# Substitutions in a minibinder against ribosomal protein uL23

The target was bacterial large ribosomal subunit protein uL23.

Target sequence: MKNPRDIIKRPVITERTADMMADKKYVFEVDIRANKVEIKQAIEQIFKVKVTKVNTLRMPAKPKRYGRYNGYTSEWKKAFVTLSEDSKELEFFESV

Starting binder: DDYEDLLSKIRFSVEWAKQYAKLLKRRLRRAAKKGKKAYRRARRRAKRYFRKRLKLARKIYRKFKEENGPEEYLELIERFIKFLEEQLKEVQ

Predicted complex (target, then binder):
């Protein structure tokens, strides 16, 4: 299995995704090549939780300006991860 | 148990806290426009969030220091602690 930290890149926290946390649903930026099984396993290993559902969405590259230079953001994958109802909230330092 | 694993968790937590701090600041501004009761509620939630993370970060700092962990990692945790302390001051 690939390193879970290479699969799960960063959290996505907005008004909407923060409201989803009450329903045990979390959103992450993940490796574009990762499938749902890899994402589930990575989250379970990193956070020591049980995942019941994973949905993914590919986010398109967007034009971006760097001063007088133009370019594009990279295409990326968004993962919507649902934890089991009896799971605790995700905690980053809880088990350290 | 590896320091690399801990460092990854710290970096992820820093990114999470930075994103969440921006969200909480927007919520505080909106709550202030609604009235004092809404502002106090939003401030209380913000304080609880940062206090919990600060307590955990300090615990990790003590453990890492007691184990004579690498100085670079101690500096990262210390900067995170300072970030959290600053966020608590801003919600005064």
């Amino acid at each position: 299995m690939k390193n879970p930290r290479d699969i799960i890149k960063r959290p996505v926290i907005t008004e909407r995704t923060a409201d989803m946390m009450a329903d045990k649903k979390y959103v992450f930026e993940v490796d574009i090549r990762a499938n749902k099984v890899e994402i589930k396993q990575a989250i379970e290993q990193i956070f020591k939780v049980k995942v019941t559902k994973v949905n993914t969405l590919r986010m398109p590259a967007k034009p971006k300006r760097y001063g007088r230079y133009n370019g594009y953001t990279s295409e990326w994958k968004k993962a919507f991860v649902t934890l089991s109802e009896d799971s605790k909230e995700l905690e980053f330092f809880e088990s350290v | 148990d590896d320091y690399e694993d801990l460092l990854s968790k710290i970096r992820f937590s820093v990114e999470w806290a930075k994103q969440y701090a921006k969200l909480l600041k927007r919520r505080l501004r909106r709550a202030a426009k609604k009235g004092k009761k809404a502002y106090r509620r939003a401030r209380r939630r913000a304080k609880r969030y940062f206090r919990k993370r600060l307590k955990l970060a300090r615990k990790i700092y003590r453990k890492f220091k007691e184990e004579n962990g690498p100085e670079e990692y101690l500096e990262l945790i210390e900067r995170f602690i300072k970030f959290l302390e600053e966020q608590l001051k801003e919600v005064q």

None of these binders was made or assayed; all structures and binding effects are predictions.

## Trial 1: Y20R

Tyr20, in the binder's first helix, lay against target Ile13. Arginine left predicted binding essentially unchanged. It formed a salt bridge with target Glu91, but binder Arg53 lost its bridge to that glutamate, suggesting an even exchange. The starting binder remained the working design.

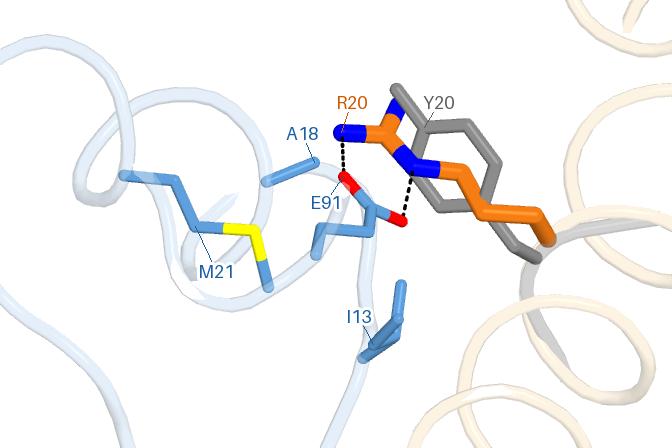
Y20R near target Ile13 and Glu91, with the old side chain gray, the new one orange and target residues blue. In every panel, a dashed line is a polar contact in that particular model; the text goes by what most predictions agree on, which may be fewer bonds.

## Trial 2: K9M

Binder Lys9, also in the first helix, sat near the like charge of target Arg5. The model rated methionine about equal, and it was not kept. Trading that charge for contact with target Ile46 and Phe92 apparently counted for little.

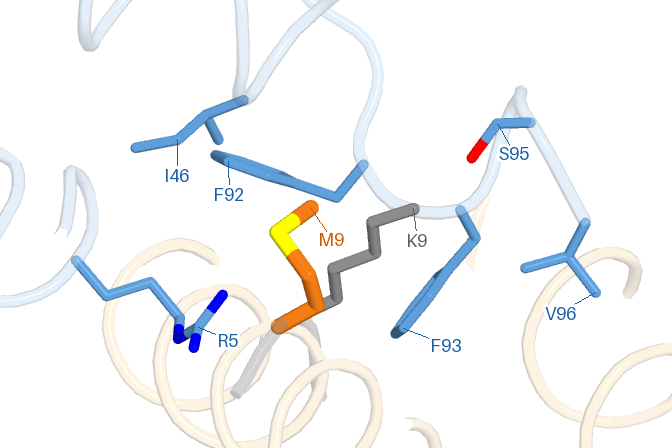
K9M with target Arg5, Ile46 and Phe92.

## Trial 3: I10P

In the same helix, binder Ile10 rested on target Phe93. Proline caused a large predicted loss, with no reliable bound arrangement. Lacking a backbone amide hydrogen, it may have distorted the helix here.

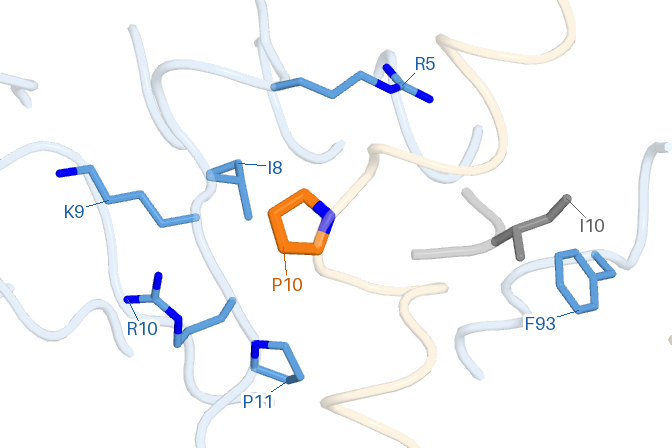
I10P overlaid on the earlier pose, near target Phe93.

## Trial 4: Q19L + Y20L + R27Y + K59R

Binder Gln19 hydrogen-bonded to the backbone of target Pro11 and Ile13, Tyr20 touched Ile13, and Arg27 paired with target Glu15 and Asp19. Lys59, in the second helix, had no lasting contact. By the model, the variant was far less likely to bind and could not be placed confidently. Leucine cannot replace glutamine's hydrogen bonds, nor tyrosine arginine's charge, although neither effect was isolated.

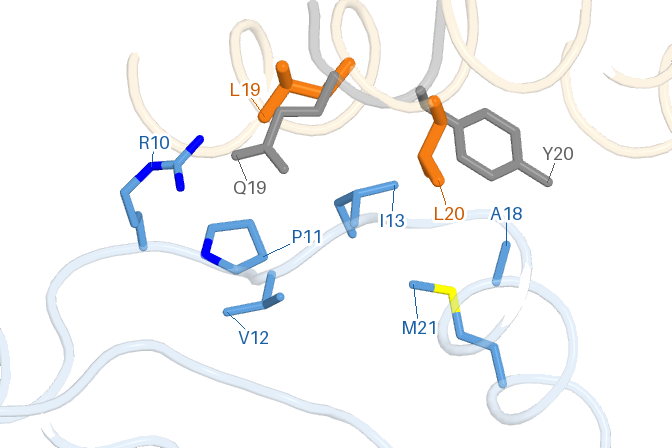
Q19L + Y20L with target Pro11, Val12 and Ile13.

## Trial 5: F12L

Binder Phe12 projected from the first helix toward target Ile8, Arg10, Pro11, Phe28, Phe47 and Phe92. Leucine brought a predicted gain and entered the working design. It touched Ile8, Arg10, Ile46 and Phe47, while binder Ser8 reached target Ile46 and binder Asp5 hydrogen-bonded to target Gln45. The smaller hydrophobic side chain probably let the binder settle against the target helix carrying residues 45 to 47.

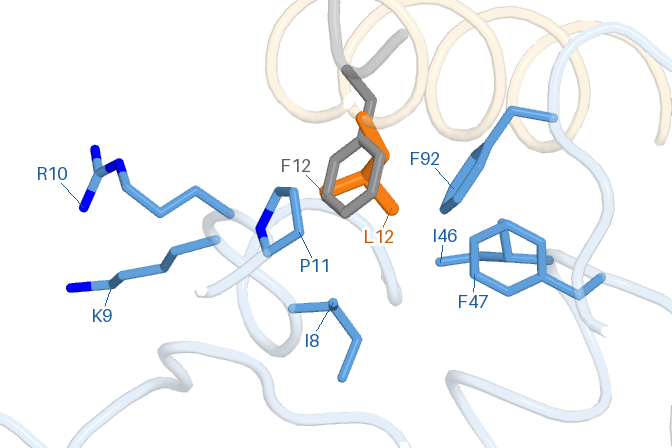
F12L with target Ile8, Arg10, Ile46 and Phe47.

## Trial 6: E4Q + S8Y + I10M + W16L

Along the binder's first helix, Glu4 hydrogen-bonded to target Asn3, Ser8 touched Ile46, Ile10 met Phe93, and Trp16 covered Pro11, Ile13, Met21 and Tyr26. This combination was expected to be a weaker binder. The pose shifted, and binder Asp5 lost target Gln45 and Lys48. The bulky Tyr8, now against target Arg5 and Ile46, may have displaced the helix, but the other substitutions could also have contributed.

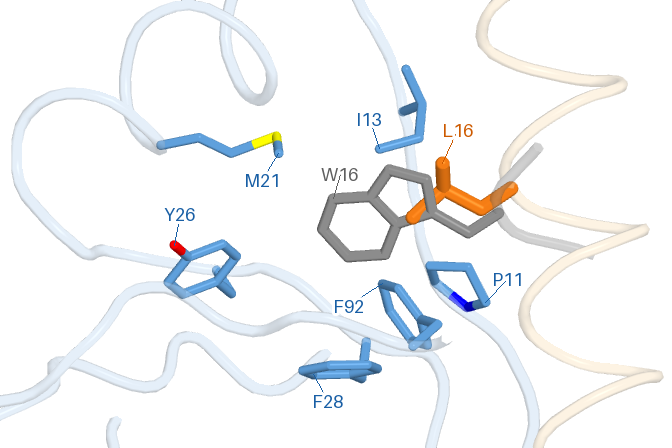
W16L with target Pro11, Ile13, Met21 and Tyr26.

## Trial 7: L23V

Farther along that helix, binder Leu23 contacted target Thr14 and Glu15. Valine made no appreciable difference to predicted binding and was set aside. It retained both contacts and added target Ile13, so a shorter hydrophobic group seemed sufficient.

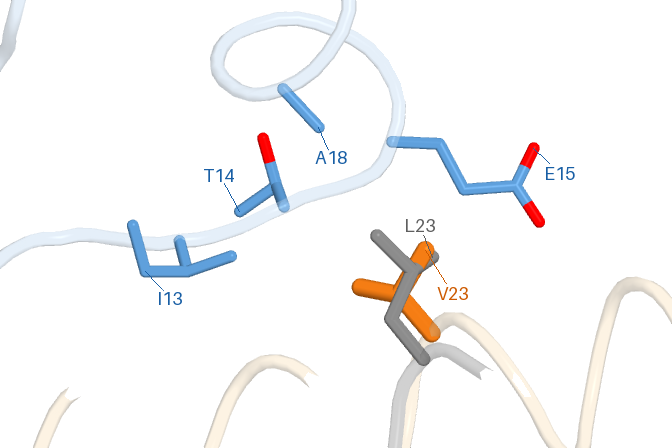
L23V with target Ile13, Thr14 and Glu15.

## Trial 8: K9R + E15D + R53M + I60L

Binder Lys9 now touched target Phe47 and paired with Glu94, while binder Glu15 lay on target Pro11. In the binder's second helix, Arg53 grazed target Phe92 and Phe93, and Ile60 contacted Phe93. The variant was expected to be a stronger binder and became the working design.

Arg9 hydrogen-bonded to the backbone of target Ile46, Asp15 formed a salt bridge with target Arg10, and Met53 and Leu60 both lay against target Phe93. New polar pairings and methionine's hydrophobic match to that ring were plausible contributors, though none could be credited alone.

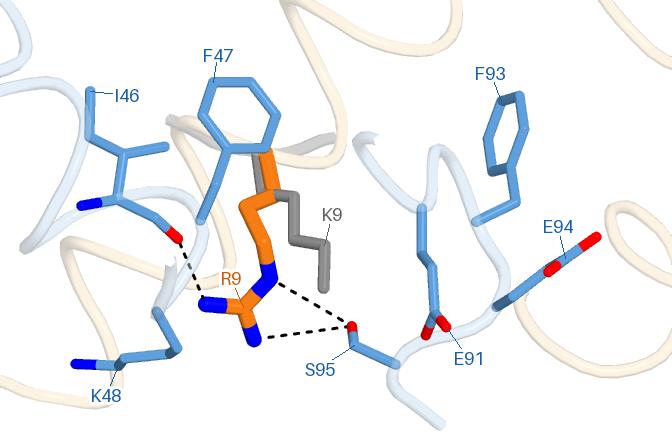
K9R with target Ile46, Phe47 and Glu94.

## Trial 9: R9P + W16L + A17G + L23I

Binder Arg9 engaged target Ile46 and Phe47, Trp16 covered Pro11, Ile13, Met21 and Phe92, Ala17 brushed Phe93, and Leu23 met Thr14 and Glu15. Predicted binding held level, and the working design stood. Pro9 touched target Ile46 and Val96, while Leu16 and Ile23 preserved much of the earlier packing. The contacts did not explain why proline was tolerated here but not at binder position 10.

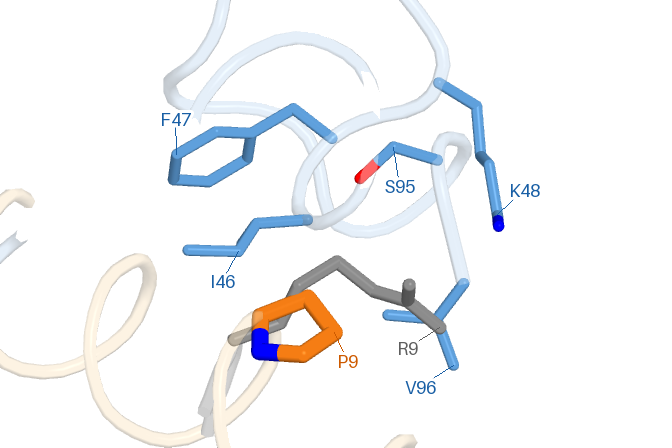
R9P with target Ile46, Phe47 and Val96.

## Trial 10: L12E

Binder Leu12 nestled among target Ile8, Arg10, Ile46 and Phe47. With glutamate, the model found binding far less likely and gave no dependable pose. Burying a carboxylate in this largely hydrophobic site probably cost more than nearby Arg10 could repay.

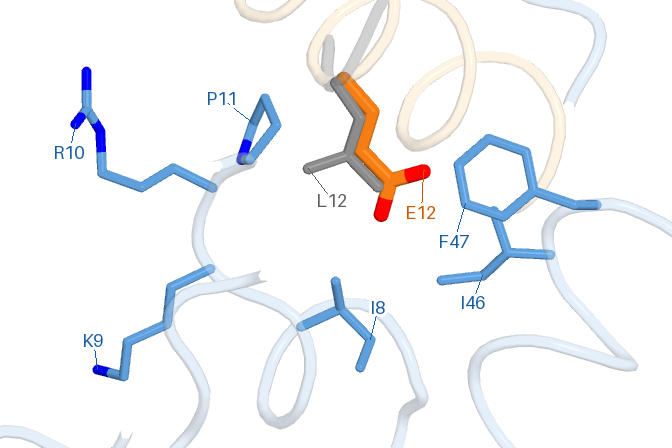
L12E overlaid on the earlier pose, among target Ile8, Arg10, Ile46 and Phe47.

## Trial 11: R9I + L12Y + D15N + R27Y

Binder Arg9 and Leu12 both contacted target Ile46 and Phe47, while Asp15 and Arg27 made salt bridges to target Arg10 and Glu15, respectively. A large predicted loss followed, without a credible complex. Tyrosine may have crowded the leucine site, but the set also removed the charges behind both bridges.

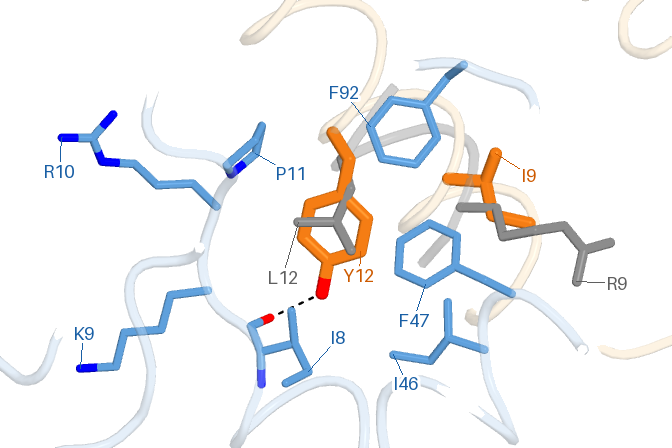
L12Y + R9I with target Ile8, Arg10, Ile46 and Phe47.

## Trial 12: S8G + R9K + R27W + L56I

Binder Ser8 and Arg9 contacted target Ile46, Arg27 paired with Glu15, and Leu56 of the second helix skimmed Phe93 and Glu94. The model judged the variant less likely to bind. Gly8 lost Ile46, Lys9 redirected its hydrogen bonding to target Glu91 and Ser95, and Trp27 offered Glu15 only a hydrogen bond. Ile56's contact with Phe93 apparently did not compensate.

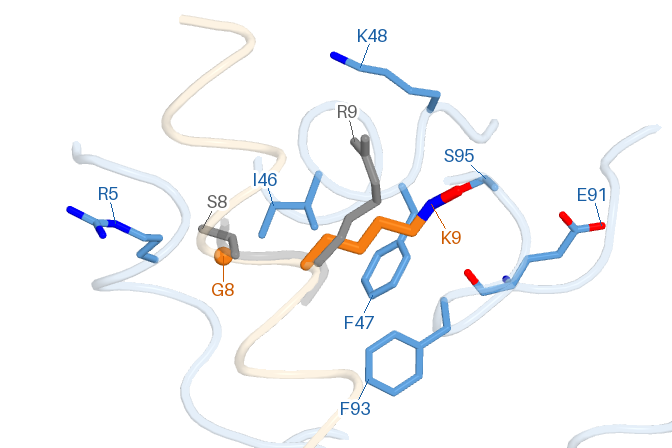
R9K + S8G with target Ile46, Phe47, Glu91 and Ser95.

## Trial 13: R9Q + S13N + D15E + W16M

Binder Arg9 bonded to target Ile46, Ser13 engaged Phe92 and Phe93, Asp15 paired with Arg10, and Trp16 spanned Pro11, Ile13, Met21 and Phe92. The predicted effect was neutral, so none was adopted. Binder Gln9 and Glu15 preserved the bonds to Ile46 and Arg10, Asn13 bonded to the Phe92 backbone, and Met16 reached target Phe47, Leu90 and Glu91. Similar interactions seemed to have replaced the old ones.

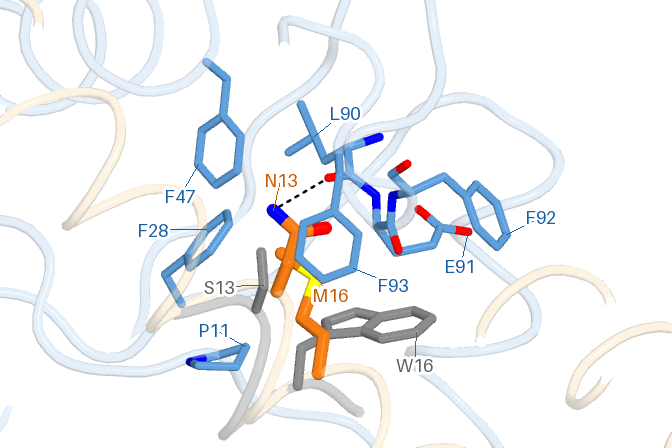
W16M + S13N with target Pro11, Phe47, Leu90 and Phe92.

## Trial 14: S13Q + W16M + K52R + L56R

Binder Ser13 hydrogen-bonded to the backbone of target Phe93, and Trp16 lay over Pro11, Ile13, Met21 and Phe92. In the binder's second helix, Lys52 had no stable contact and Leu56 only grazed target Phe93 and Glu94. Together the substitutions yielded a predicted gain, and all four joined the working design.

Gln13 touched target Phe47 and Phe92 and bonded to the Leu90 backbone. Met16 reached target Phe28 and Leu90, and Arg56 bonded to the Phe92 backbone while lying against Phe92 and Phe93. Arg52 stayed clear. Long side chains that both pack and donate hydrogen bonds may suit this target loop. W16M had also appeared in the neutral trial 13, so its own contribution was uncertain.

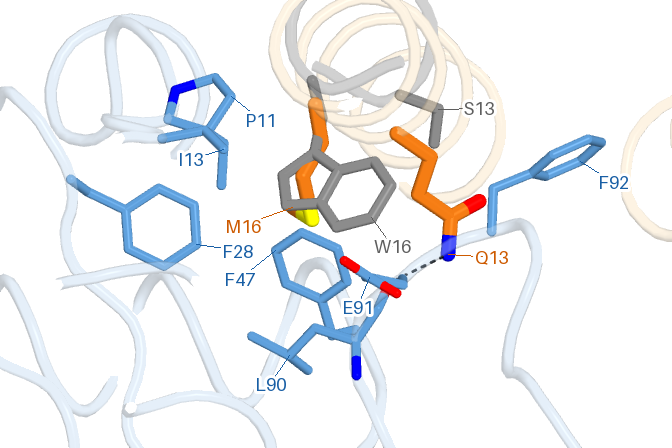
W16M + S13Q with target Phe28, Phe47, Leu90 and Phe92.

## Trial 15: D5P + R30K + R56E + F80D

Binder Asp5 engaged target Gln45 and Lys48, and Arg30 paired with Glu15. Arg56 and the third helix's Phe80 both contacted target Phe92 and Phe93. This variant was expected to be a much weaker binder. In a shifted pose, Pro5 lost its polar bonds, Lys30 scarcely reached Glu15, Glu56 approached the like charge of target Glu91, and Asp80 lost contact. Two new carboxylates probably suited this aromatic, acidic loop poorly.

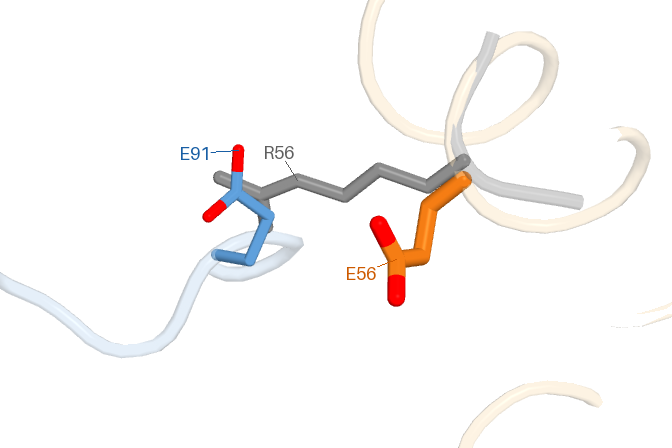
R56E near target Glu91, with the earlier binder overlaid on the new pose.

## Trial 16: L12F + Q13M + Y20Q + Y49L

Binder Leu12 touched target Ile8, Ile46 and Phe47, Gln13 bonded to the Leu90 backbone, Tyr20 met Ile13 and Ala18, and Tyr49 of the second helix brushed Glu91. The predicted loss was large. The pose moved, Phe12 reached target Phe28 but lost Ile46, and Met13 could not make the Leu90 bond. This agreed with trial 5's preference for leucine, without isolating it.

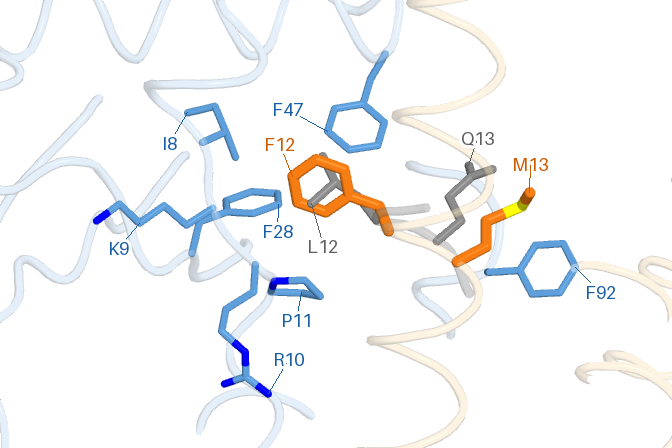
L12F + Q13M with target Ile8, Phe28, Phe47 and Phe92.

## Trial 17: L23V

Binder Leu23 still rested on target Thr14 and Glu15. Valine again left predicted binding about the same and was not retained. Both contacts survived, and binder Arg26 replaced Arg27 as a partner for Glu15, suggesting that neighboring arginines could share this role.

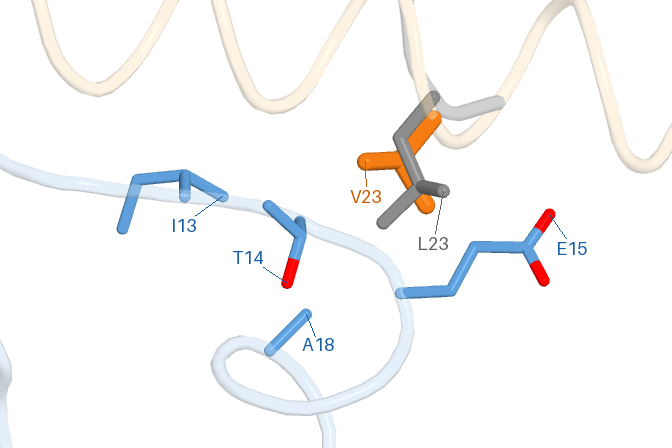
L23V beside target Thr14 and Glu15.

## Trial 18: D2Q + R9Y + L23T + R56F

Binder Asp2, in a loop, grazed target Lys48, and Leu23 touched Thr14 and Glu15. Arg9 and Arg56 bonded to the backbones of target Ile46 and Phe92, respectively. By the model, binding became much less likely. Tyr9 and Phe56 both touched Phe93 but lost those bonds, and Thr23 lost Thr14. Because trials 2 and 9 had tolerated residues lacking the position 9 bond, its loss alone seemed an insufficient explanation.

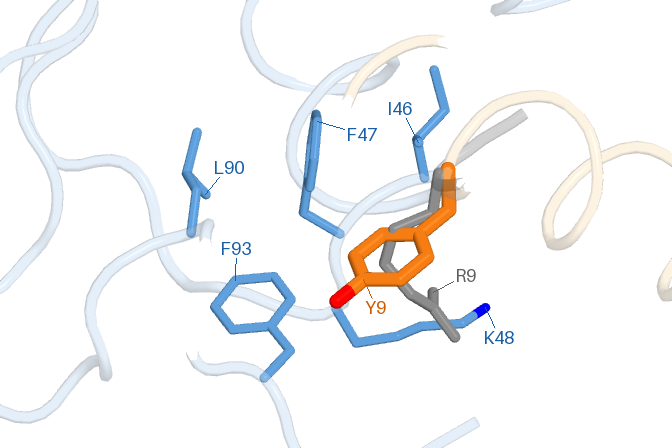
R9Y with target Ile46, Phe47 and Phe93.

## Trial 19: D5L

Early in the first helix, binder Asp5 hydrogen-bonded to target Gln45 and paired with Lys48. Leucine produced neither a clear predicted gain nor a loss, and was not kept. Its packing against target Pro4, Gln45 and Ile46 may have offset the missing polar bonds.

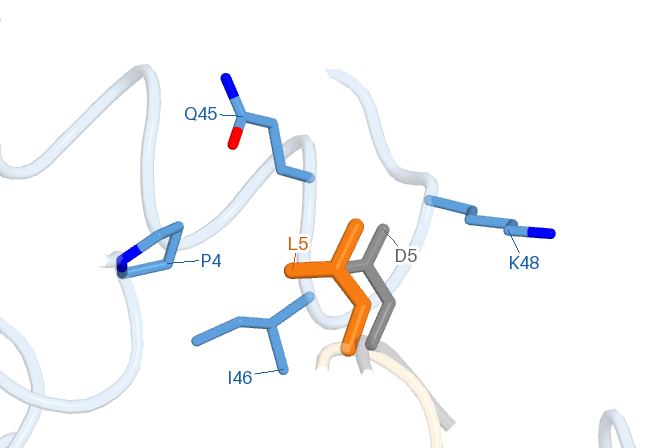
D5L with target Pro4, Gln45, Ile46 and Lys48.

## The resulting design

The best design came from trial 14 and carried K9R + F12L + S13Q + E15D + W16M + K52R + R53M + L56R + I60L. It had a confidently modelled interface and was expected to be a much stronger binder than the starting sequence.

Final binder: DDYEDLLSRIRLQVDMAKQYAKLLKRRLRRAAKKGKKAYRRARRRAKRYFRRMLKRARKLYRKFKEENGPEEYLELIERFIKFLEEQLKEVQ

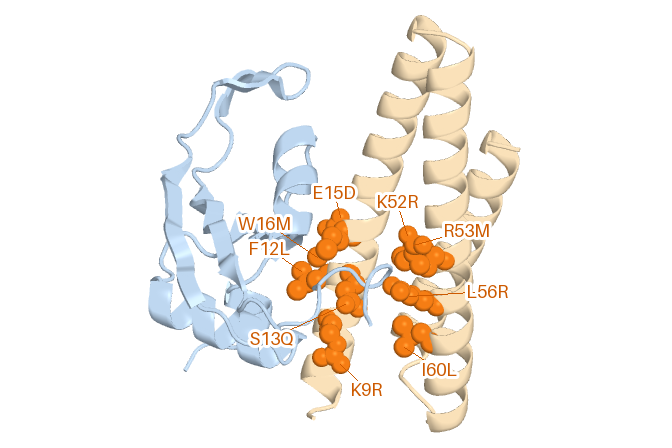
The final complex, with the target pale blue, the binder pale orange and side chains differing from the start as orange spheres.

## What uL23 wants from a binder

The predictions favored a first helix with a medium-sized hydrophobic residue at binder position 12, against target Ile8, Ile46 and Phe47. Leucine there was the only substitution shown to help by itself. Binder Met16 extended the packing across target Pro11, Ile13 and Phe28.

Around this core, the favored design placed hydrogen-bonding side chains against the target backbone: Arg9 at Ile46, Gln13 at Leu90, Gln19 at Pro11 and Ile13, and Arg56 at Phe92. Binder Met53 and Phe80 supplied hydrophobic cover for target Phe92 and Phe93, while binder Arg27 and Arg30 complemented the acidic patch at target Glu15 and Asp19. Support for these choices came from modelled contacts and grouped substitutions. Binder positions 5, 9, 20 and 23 each accepted some variation.

The predictions most directly disfavored proline at binder position 10 and glutamate at 12. Less conclusively, they argued against aromatic residues at 12 or 27 and acidic residues at 56 and 80.